Design review of an antibody Fv against the BAG domain of mouse BAG4

The starting design is an antibody Fv that lies across the helices of the BAG domain of mouse BAG family molecular chaperone regulator 4, with its light chain reaching a connecting loop. All structures and outcomes here are computed, by evaluating predicted interfaces, and none is measured.

Target: SIKKIIHVLEKVQFLEQEVEEFVGKKTDKAYWLLEEMLTKELLELDSVETGGQDSVRQARKEAVCKIQAILEKLEKKG

Starting design: VH: QVQLQESGPGLVKPSETLSLTCTVSGFSLSDFNWHWVRQAPGKGLEWLGVIDSFGRTFYNTPFTSRLTISVDTSKNQFSLKLSSVTAADTAVYYCARALITGMDHWGQGTLVTVSS VL: EIVLTQSPDFQSVTPKEKVTITCRASQSVSGYLHWYQQKPDQSPKLLIKHAETLMSGIPSRFSGSGSGTDFTLTINSLEAEDAATYYCQQDHGLLDTFGQGTKLEIK

Modelled complex:
């Protein structure tokens, strides 16, 4: 569970850098690819089993918030 | 550290199928987009196609009827099959990686000669 | 198909001089143009992505500029190790394309 969240965060780090560097429009291929890949990571986090552990639940919540913030930044740049 | 390595036969007879495999280490195939590019002797780079992190394939127009790109996630490999080859398909074949845009990692390339 | 046309095809250059290579796209690629260096018998190496972003480990003498259809790669003080063939590439369209290449040699 924690390992899955860590893997998601590592991939999101690469995507965050791409969002920071993004210059373009919402109609660009790069925009929809970034949006799709970030959305895929949200779905991955939704599938994480917490087993009633608060530490896992909190880590997942933080990861979701981070991805949502990155998506919001991408939206403002497009 | 990401490494890409092409493998496959160096000689293919005309009309047969060219088959190459790219072995990836350092990252999961599902995290990136994976390209094949070739270079005929003394010529420039020619993009063949890509398989994205969702498994969708996009092929350069001249190759749509002959090219298949596929993945084997259990071996962390992706493959190229090019059917009905001719001497014009003689080239160095490269596999390459892109996160979103720009191919930032390349294999060393493998020469495939199409000859009788 | 988006055609990329590089200029010049070939250039012989003295060390320490400034080199400019251009790439013109047949239709706008926005900023989705990338520059690669390929030395003899080696794989291409990404130098600059998104027209202007220098990749990690690439010397600062390399720079890129442009948007839309007209792009430039500049080497401000050429070194002997920069002798190579340079390619532009776009991935704005559904299908990627490469320019025909520009070969730089050292005088």
């Amino acid at each position: 569970s924690i390992k899955k969240i860590i893997h998601v965060l590592e991939k999101v780090q690469f995507l965050e850098q791409e969002v920071e560097e993004f210059v373009g429009k919402k109609t660009d291929k790069a925009y929809w690819l970034l949006e799709e890949m970030l959305t895929k990571e949200l779905l991955e986090l939704d599938s994480v089993e917490t087993g009633g552990q608060d530490s896992v639940r909190q880590a997942r919540k933080e990861a979701v918030c981070k991805i949502q913030a990155i998506l919001e930044k991408l939206e403002k740049k497009g | 550290q990401v490494q890409l390595q092409e493998s496959g036969p160096g000689l293919v007879k005309p009309s047969e199928t060219l088959s190459l495999t790219c072995t990836v280490s350092g990252f999961s195939l599902s995290d990136f987009n994976w390209h094949w590019v070739r270079q005929a002797p003394g010529k420039g780079l020619e993009w063949l196609g890509v398989i994205d992190s969702f498994g969708r394939t996009f092929y350069n127009t001249p190759f749509t009827s002959r090219l298949t790109i596929s993945v084997d996630t259990s071996k962390n490999q992706f493959s190229l099959k090019l059917s009905s080859v001719t001497a014009a398909d003689t080239a160095v074949y490269y596999c390459a990686r892109a996160l979103i845009t720009g191919m930032d990692h390349w294999g060393q390339g493998t020469l495939v000669t199409v000859s009788s | 198909e988006i055609v990329l046309t590089q200029s010049p095809d070939f250039q012989s250059v003295t060390p320490k001089e400034k080199v400019t290579i251009t790439c013109r796209a047949s239709q706008s690629v926005s900023g989705y143009l990338h520059w690669y260096q390929q030395k003899p018998d080696q794989s291409p190496k990404l130098l600059i992505k998104h027209a202007e972003t220098l990749m990690s480990g690439i010397p600062s003498r390399f720079s890129g500029s442009g948007s839309g259809t007209d792009f430039t790669l500049t080497i401000n003080s050429l070194e002997a190790e920069d002798a190579a063939t340079y390619y532009c590439q776009q991935d704005h369209g559904l299908l990627d394309t490469f320019g025909q290449g520009t070969k730089l040699e050292i005088k």

Numbering is sequential along each chain. Binder residues are marked heavy or light, and all others belong to the target.

In CDR-H3, heavy Leu99 rests on target Phe14, Leu15 and Glu18, and heavy Ile100 on Glu18, Ala30, Leu33 and Leu34. In CDR-H2, heavy Phe54 covers Glu36, Met37 and Lys40, while heavy Arg56 pairs with Glu36. In CDR-H1, heavy Phe27 meets Phe14 and heavy Asp31 pairs with Lys11. Light Tyr32 hydrogen-bonds to Asp28, light Lys49 forms salt bridges with Glu18 and Glu21, and CDR-L3 holds Lys29.

Round 1 introduces heavy Phe58Tyr and light Thr53Ile/Met55Gln, and predicted binding is greatly improved. In CDR-L2, light Thr53 only grazes target Glu21, whereas isoleucine packs against it, plausibly using the nonpolar stem of the glutamate. Heavy Tyr58 brushes Trp32, and light Gln55 has no lasting contact. Light Leu94 also settles on Trp32, while light Asp96 loses its salt bridge to Lys29. No mutation can be credited alone, and all three enter the working design.

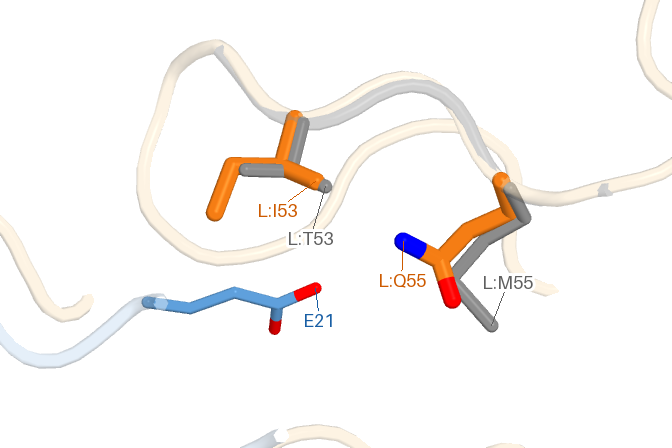
Light Thr53Ile/Met55Gln near target Glu21, with old side chains in gray, new ones in orange and target residues in blue. Throughout, dashed lines are the polar contacts of just the one model drawn; the text follows the consensus of the predictions, so the two can differ.

Round 2 combines heavy Ser53Ala/Ile100Val with light Gly31Asn/Gly93Thr and leaves predicted binding essentially unchanged. The smaller heavy Val100 keeps the isoleucine's partners, and light Asn31 bonds to the backbone of target Glu21 and leans on Val23. New polar links form to Lys40, but heavy Phe27 leaves Phe14 and light Tyr32 loses its bond to Asp28. Gains and losses may cancel, and nothing is kept.

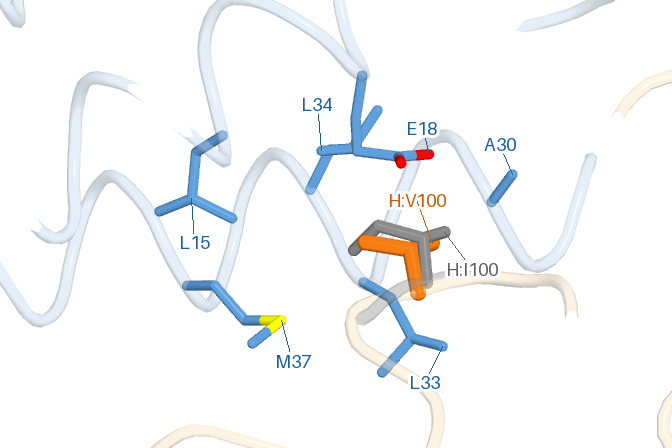
Heavy Ile100Val among target Glu18, Ala30, Leu33 and Leu34.

Round 3, heavy Asp31Ala/Ser53Phe/Arg56Thr with light Ile53His, gives a far poorer predicted binder and is discarded. Its placement is too uncertain for new contacts to be read. The mutations remove the charges that pair with target Lys11 and Glu36, replace the isoleucine on Glu21, and put a ring where serine skims Met37 and Lys40. Any of these could contribute.

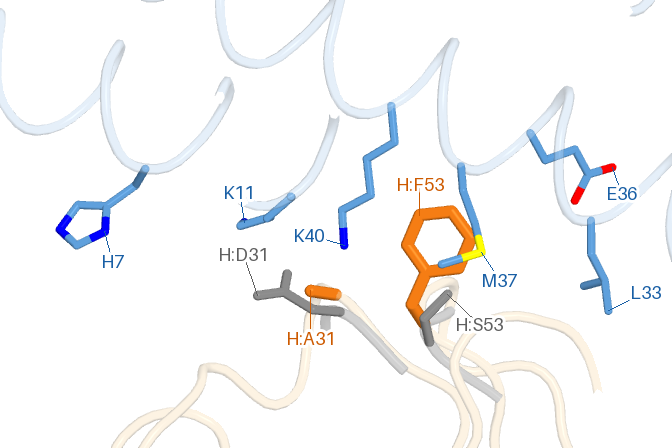
Heavy Asp31Ala/Ser53Phe with target Lys11, Glu36, Met37 and Lys40.

In round 4, heavy Trp34Leu/Thr57Pro/Met103Ile with light Gly93Thr underperforms in silico and is dropped. None of these heavy positions steadily touches the target, and light Thr93 keeps the glycine's backbone bond to Lys29. Heavy Phe27 loses Phe14, but contacts appear with Met37, Val23 and Lys29, so the interface offers no clear explanation.

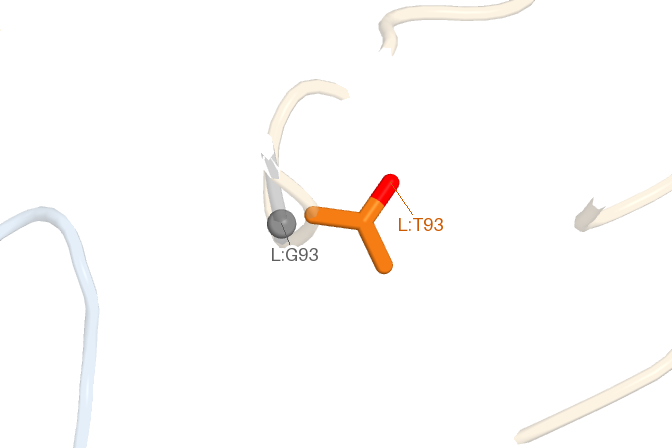
Light Gly93Thr, with no target residue near enough to be drawn.

Round 5 tries heavy Trp34Leu/Ala98Ser/Ile100Val, which is about level by the score. Heavy positions 34 and 98 stay off the target, and valine covers the same patch as isoleucine. Light Asp96 regains Lys29 and heavy Arg56 takes over from light Leu94 on Trp32, while heavy Phe27 leaves Phe14. The working design stays as it is.

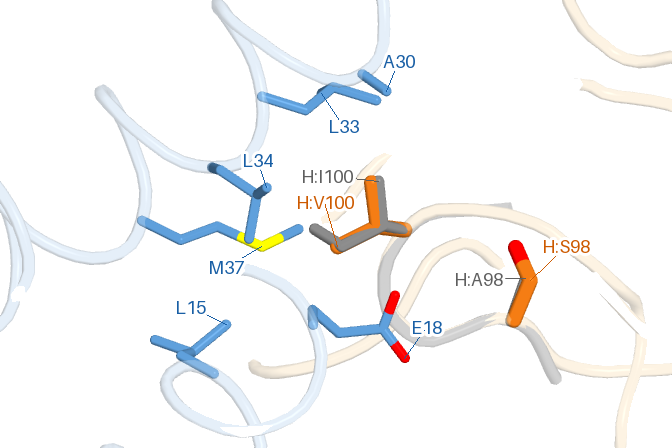
Heavy Ala98Ser/Ile100Val with target Glu18, Ala30, Leu33 and Leu34.

Round 6 makes heavy Ile100Val and light Gly31Asn/Gln55Met/Gly93Thr, a set predicted to weaken binding. Here heavy Val100 loses target Glu18, light Asn31 only brushes Glu21 and Val23, and heavy Phe27 again leaves Phe14. Light Met55 makes no steady contact, and light Thr93 keeps its backbone bond. The lost packing may outweigh new hydrogen bonds to Glu21 and Val23. The set is not carried forward.

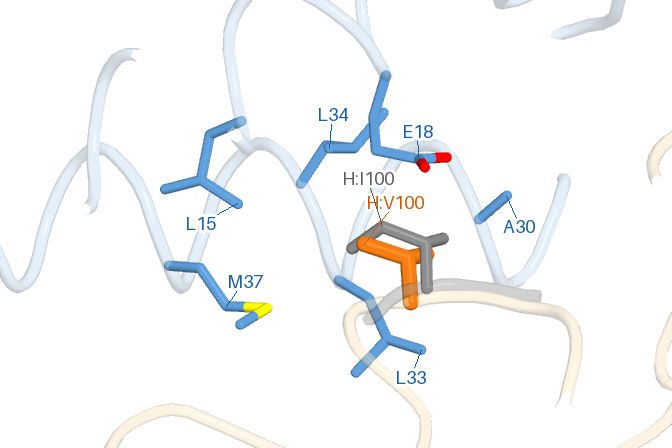
Heavy Ile100Val beside target Leu15, Glu18, Ala30, Leu33 and Leu34.

With heavy Asn33Ala and light Gly93Asp in round 7, predicted binding is about the same, and neither is adopted. Heavy Asn33 has only a glancing contact with target Leu33 to lose. Light Asp93 still binds Lys29 through its backbone, and its added charge yields no salt bridge.

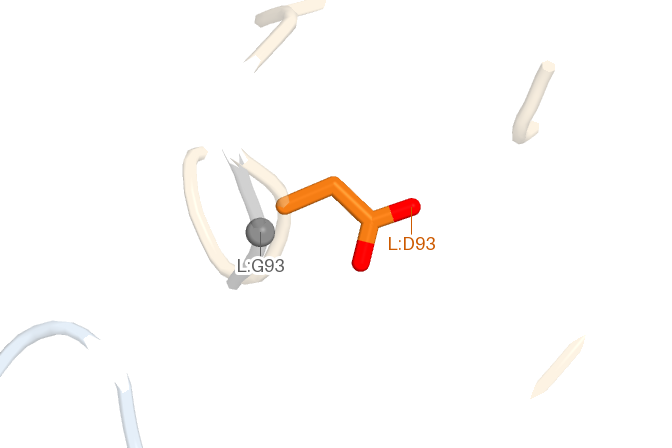
Light Gly93Asp, with no target residue within drawing range.

Round 8 brings heavy Ser53Ala/Ile100Val and light Gly31Ser/Glu52Ser, and the result is a better predicted binder. The contacts do not show why. Heavy Ala53 skims target Met37 and Lys40 as serine does, heavy Val100 gives up Leu33, and neither light position has a steady contact. Removing light Glu52 might ease longer-range repulsion from Glu18 and Glu21, but that mutation is not tested alone. All four join the working design.

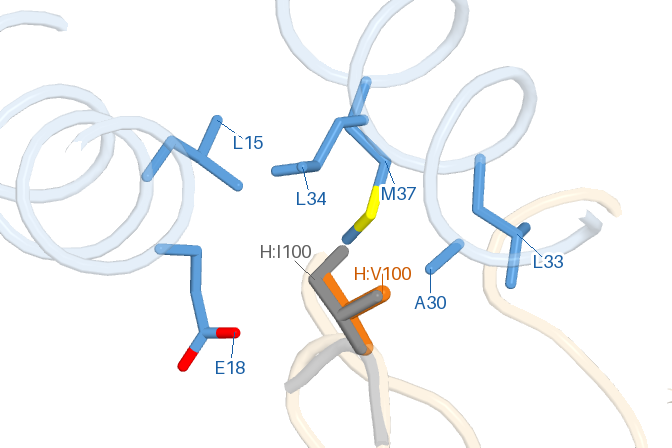
Heavy Ile100Val and target Glu18, Ala30, Leu33, Leu34 and Met37.

Round 9, heavy Asp52Trp with light Tyr32Arg/Asp91Trp, is far inferior by the score and is set aside. No reliable pose emerges. In the working design, light Tyr32 lies on target Asp28 and Ala30, the backbone of light Asp91 binds Lys29, and heavy Asp52 has no steady partner on the target. Losing the tyrosine ring, bringing a positive charge near Lys29 or crowding by the tryptophans could each disturb the fit.

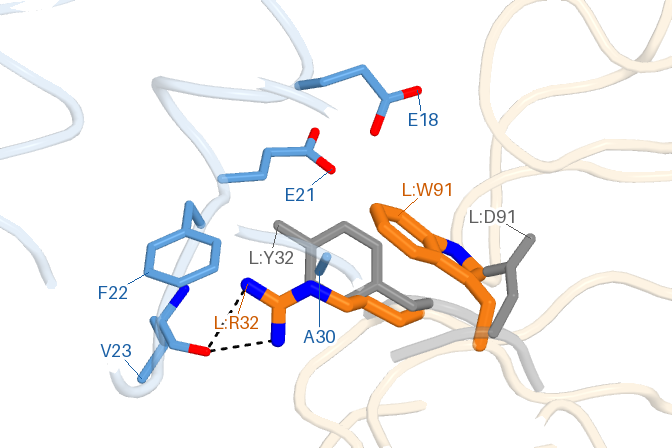
Light Tyr32Arg/Asp91Trp, with the previous binder superimposed on the new pose, near target Glu18, Glu21, Phe22, Val23 and Ala30.

Round 10 tests heavy Ala98Thr/Gly102Ala and light Ile53Leu, with no real change in predicted binding. Both CDR-H3 positions remain without steady contact. Light Leu53 lies against target Glu21 like the similarly sized isoleucine, and light His50 gains packing on Val23. The mutations are not retained.

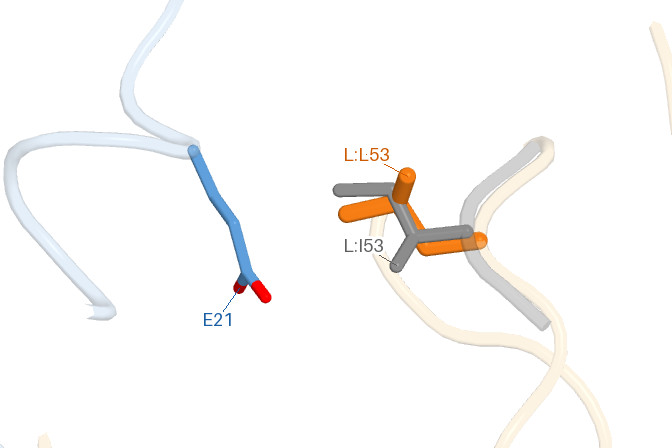
Light Ile53Leu beside target Glu21.

Round 11 applies heavy Trp34Leu/Ala98Ser, which outperforms the working design in silico and is carried forward. Neither position, in CDR-H1 and CDR-H3 respectively, steadily contacts the target before or after, so any effect is presumably indirect, perhaps through how the loops are supported. The same pair brings no gain alongside heavy Ile100Val in round 5, so its value may depend on the surrounding sequence.

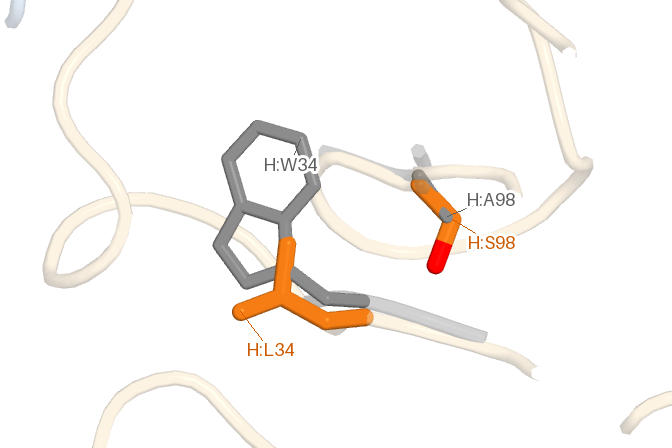
Heavy Trp34Leu/Ala98Ser, with no target residue close enough to appear.

In round 12, heavy Ala53Leu/Phe54Lys with light Ser30Phe sharply reduces predicted binding and is rejected. The complex cannot be modelled with confidence. Lysine replaces the ring that covers target Glu36, Met37 and Lys40, which probably sacrifices nonpolar packing and may repel Lys40. The other mutations add bulk where small residues just reach Met37 and Val23.

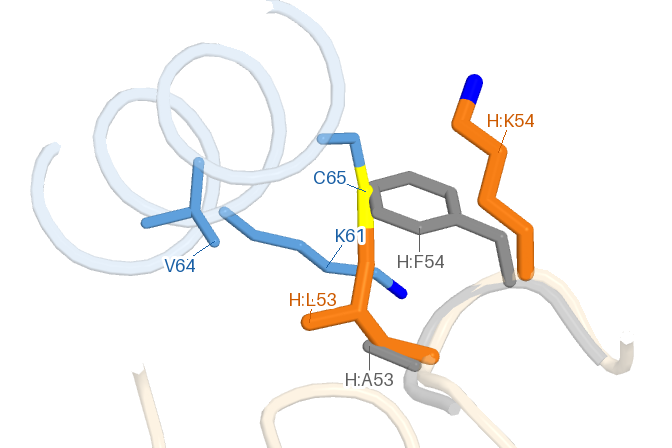
Heavy Ala53Leu/Phe54Lys, with the previous binder superimposed on the new pose, near target Lys61, Val64 and Cys65.

Round 13 combines heavy Asp31Asn/Phe54Tyr with light Tyr32Trp/Leu94Gln and is predicted to weaken binding greatly. There is no dependable new pose, but every replaced residue is an interface contact. Heavy Asp31 loses the charge that pairs with target Lys11 and Lys40, and the ring on Met37 gains a hydroxyl. Light Tyr32 becomes larger beside Asp28, and the leucine on Trp32 turns polar. Several modest changes may add up, and none is kept.

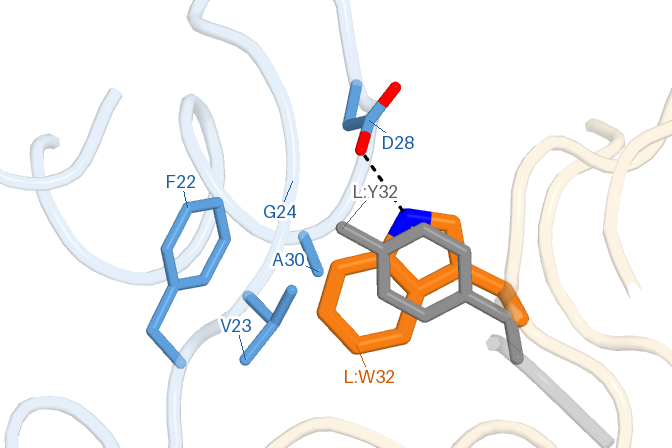
Light Tyr32Trp with target Phe22, Val23, Gly24, Asp28 and Ala30.

Round 14, heavy Leu99Val with light Tyr32Leu/Ile53His/His92Asn, underperforms by a wide margin in silico and is dropped. Its pose is also uncertain. Valine shortens the side chain on target Phe14, Leu15 and Glu18, and leucine cannot make the tyrosine's hydrogen bond to Asp28. The isoleucine on Glu21 goes too. These seem likelier causes than the loss of light His92, which only grazes Asp28 and Lys29.

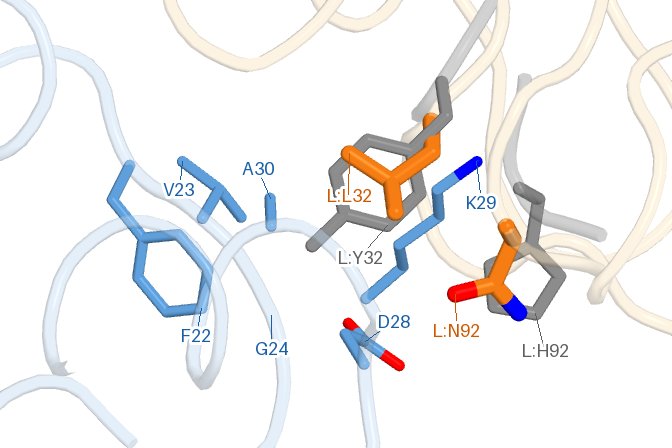
Light Tyr32Leu/His92Asn near target Val23, Asp28, Lys29 and Ala30.

Round 15 pairs heavy Leu99Phe with light Leu94Asp and yields a poorer predicted binder. Heavy Phe99 retains the leucine's partners. Light Asp94 abandons target Trp32 and scarcely reaches Lys29, while light Asp96 loses the salt bridge to Lys29 that it has in the working design. The CDR-L3 losses are the more visible explanation, though a cost from the larger ring cannot be excluded. Both mutations are left out.

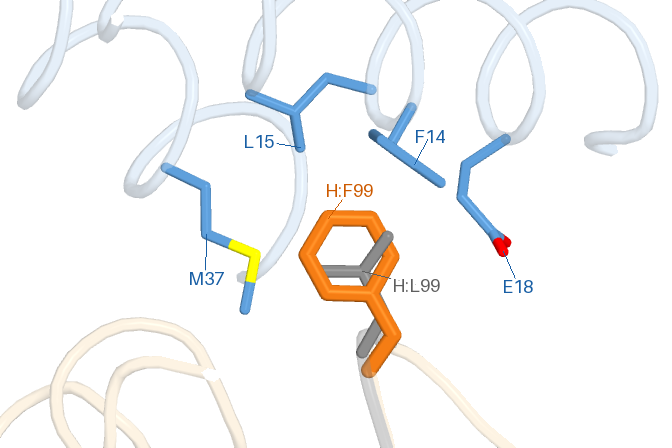
Heavy Leu99Phe with target Phe14, Leu15, Glu18 and Met37.

With heavy Arg56His and light Gly93Lys in round 16, predicted binding is reduced, and the working design stands. Histidine rests on target Trp32 but lacks the arginine's salt bridge to Glu36, and extra packing elsewhere on Trp32 and Leu33 apparently does not compensate. Light Lys93 preserves the backbone bond to Lys29, although its like charge may be unfavorable there.

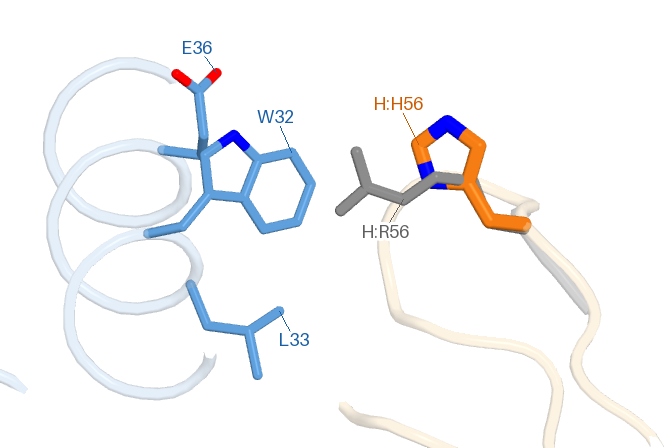
Heavy Arg56His beside target Trp32, Leu33 and Glu36.

Round 17 makes light His50Leu/Gly93Asp, which roughly ties by the score and is not adopted. Leucine packs against target Glu21, where histidine only brushes Glu21 and Val23, and light Asp93 keeps the backbone bond to Lys29. Further packing on Trp32 and Lys29 brings no evident net benefit.

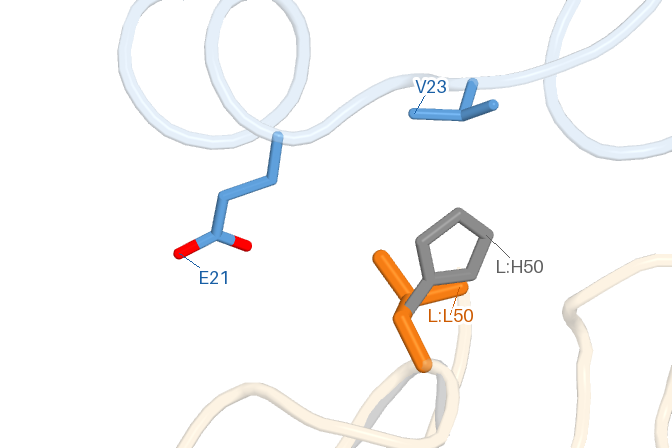
Light His50Leu with target Glu21 and Val23.

Round 18 tries light Ile53Leu/Gly93Thr, which is inferior by the score and is discarded. Packing on target Glu21 and the backbone bond to Lys29 both persist, so the contacts do not explain the decline. Every variant with light Thr93 is level or poorer, which could reflect a cost of putting a branched residue in place of flexible glycine, but none isolates it.

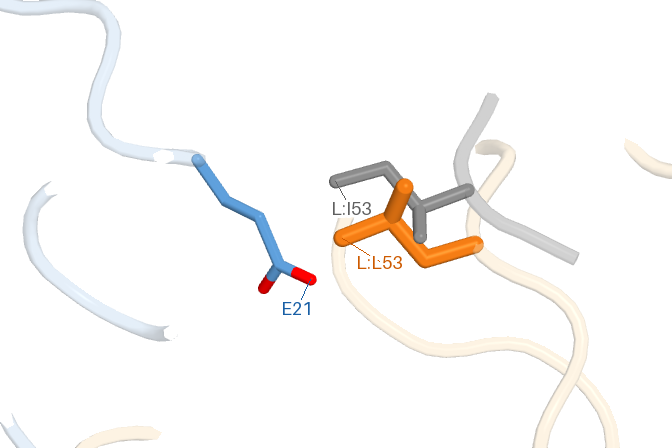
Light Ile53Leu next to target Glu21.

In round 19, heavy Ala53Leu/Leu99Val greatly reduces predicted binding and is rejected. Heavy Leu53 presses on target Met37 and Lys40, where alanine only skims Met37, and the shorter heavy Val99 no longer reaches Leu15. Heavy Phe32 gains Phe14, but heavy Ser30 loses its backbone bond to Lys40 and light Asp96 its salt bridge to Lys29. Added bulk at one site and lost reach at the other may shift the Fv, and their shares cannot be separated.

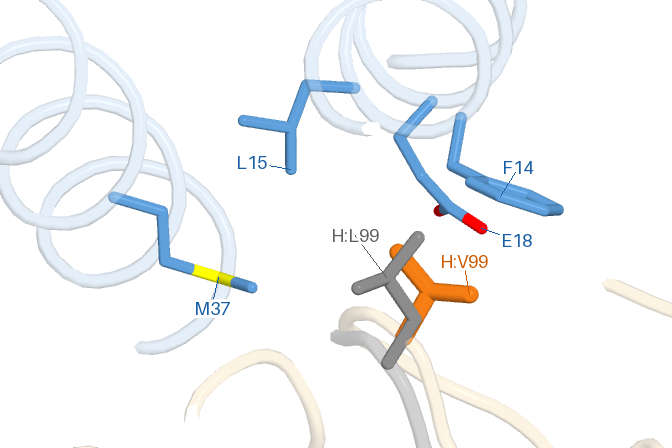
Heavy Leu99Val among target Phe14, Leu15, Glu18 and Met37.

The best design overall is the one from round 11, a far better predicted binder than the start, with a confidently modelled interface. It carries heavy Trp34Leu/Ser53Ala/Phe58Tyr/Ala98Ser/Ile100Val and light Gly31Ser/Glu52Ser/Thr53Ile/Met55Gln.

Final design: VH: QVQLQESGPGLVKPSETLSLTCTVSGFSLSDFNLHWVRQAPGKGLEWLGVIDAFGRTYYNTPFTSRLTISVDTSKNQFSLKLSSVTAADTAVYYCARSLVTGMDHWGQGTLVTVSS VL: EIVLTQSPDFQSVTPKEKVTITCRASQSVSSYLHWYQQKPDQSPKLLIKHASILQSGIPSRFSGSGSGTDFTLTINSLEAEDAATYYCQQDHGLLDTFGQGTKLEIK

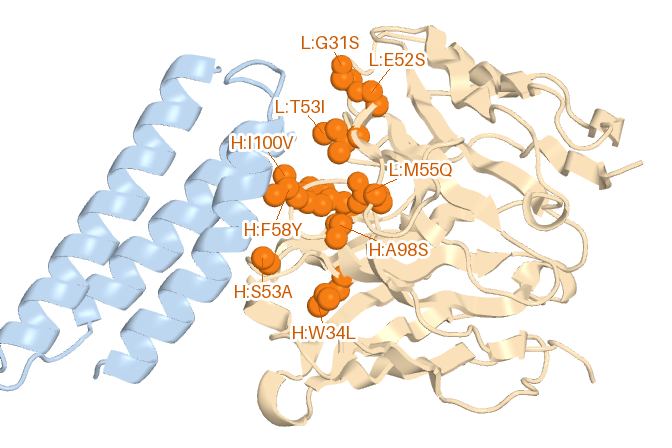
The whole final complex, with the target pale blue, the binder pale orange and side chains that differ from the start as orange spheres.

The predictions favor a binder with nonpolar side chains on the target's helices: heavy Leu99 on Phe14 and Leu15, valine or isoleucine at heavy 100 on Ala30 and Leu34, heavy Phe54 over Met37, light Leu94 on Trp32 and light Ile53 against Glu21. Around these they favor complementary charges, with heavy Asp31 facing Lys11 and Lys40, heavy Arg56 facing Glu36, light Lys49 facing Glu18 and Glu21, and light Asp96 facing Lys29. Light Tyr32 supplies both a ring and a hydrogen bond at Asp28. The backbones of light Asp91 and light Gly93 hold Lys29, and no side chain tried at light 93 shows an advantage.

The predictions also favor keeping heavy 53 small and avoiding sets that shorten heavy Leu99, replace heavy Phe54 or light Tyr32, make light Leu94 polar, or remove the charges of heavy Asp31 and heavy Arg56. Because every round changes several residues, these preferences are inferences from combinations. Most of the retained mutations lie at the edge of the interface or away from it, so the computed results favor preserving the main contacts and adjusting the residues around them.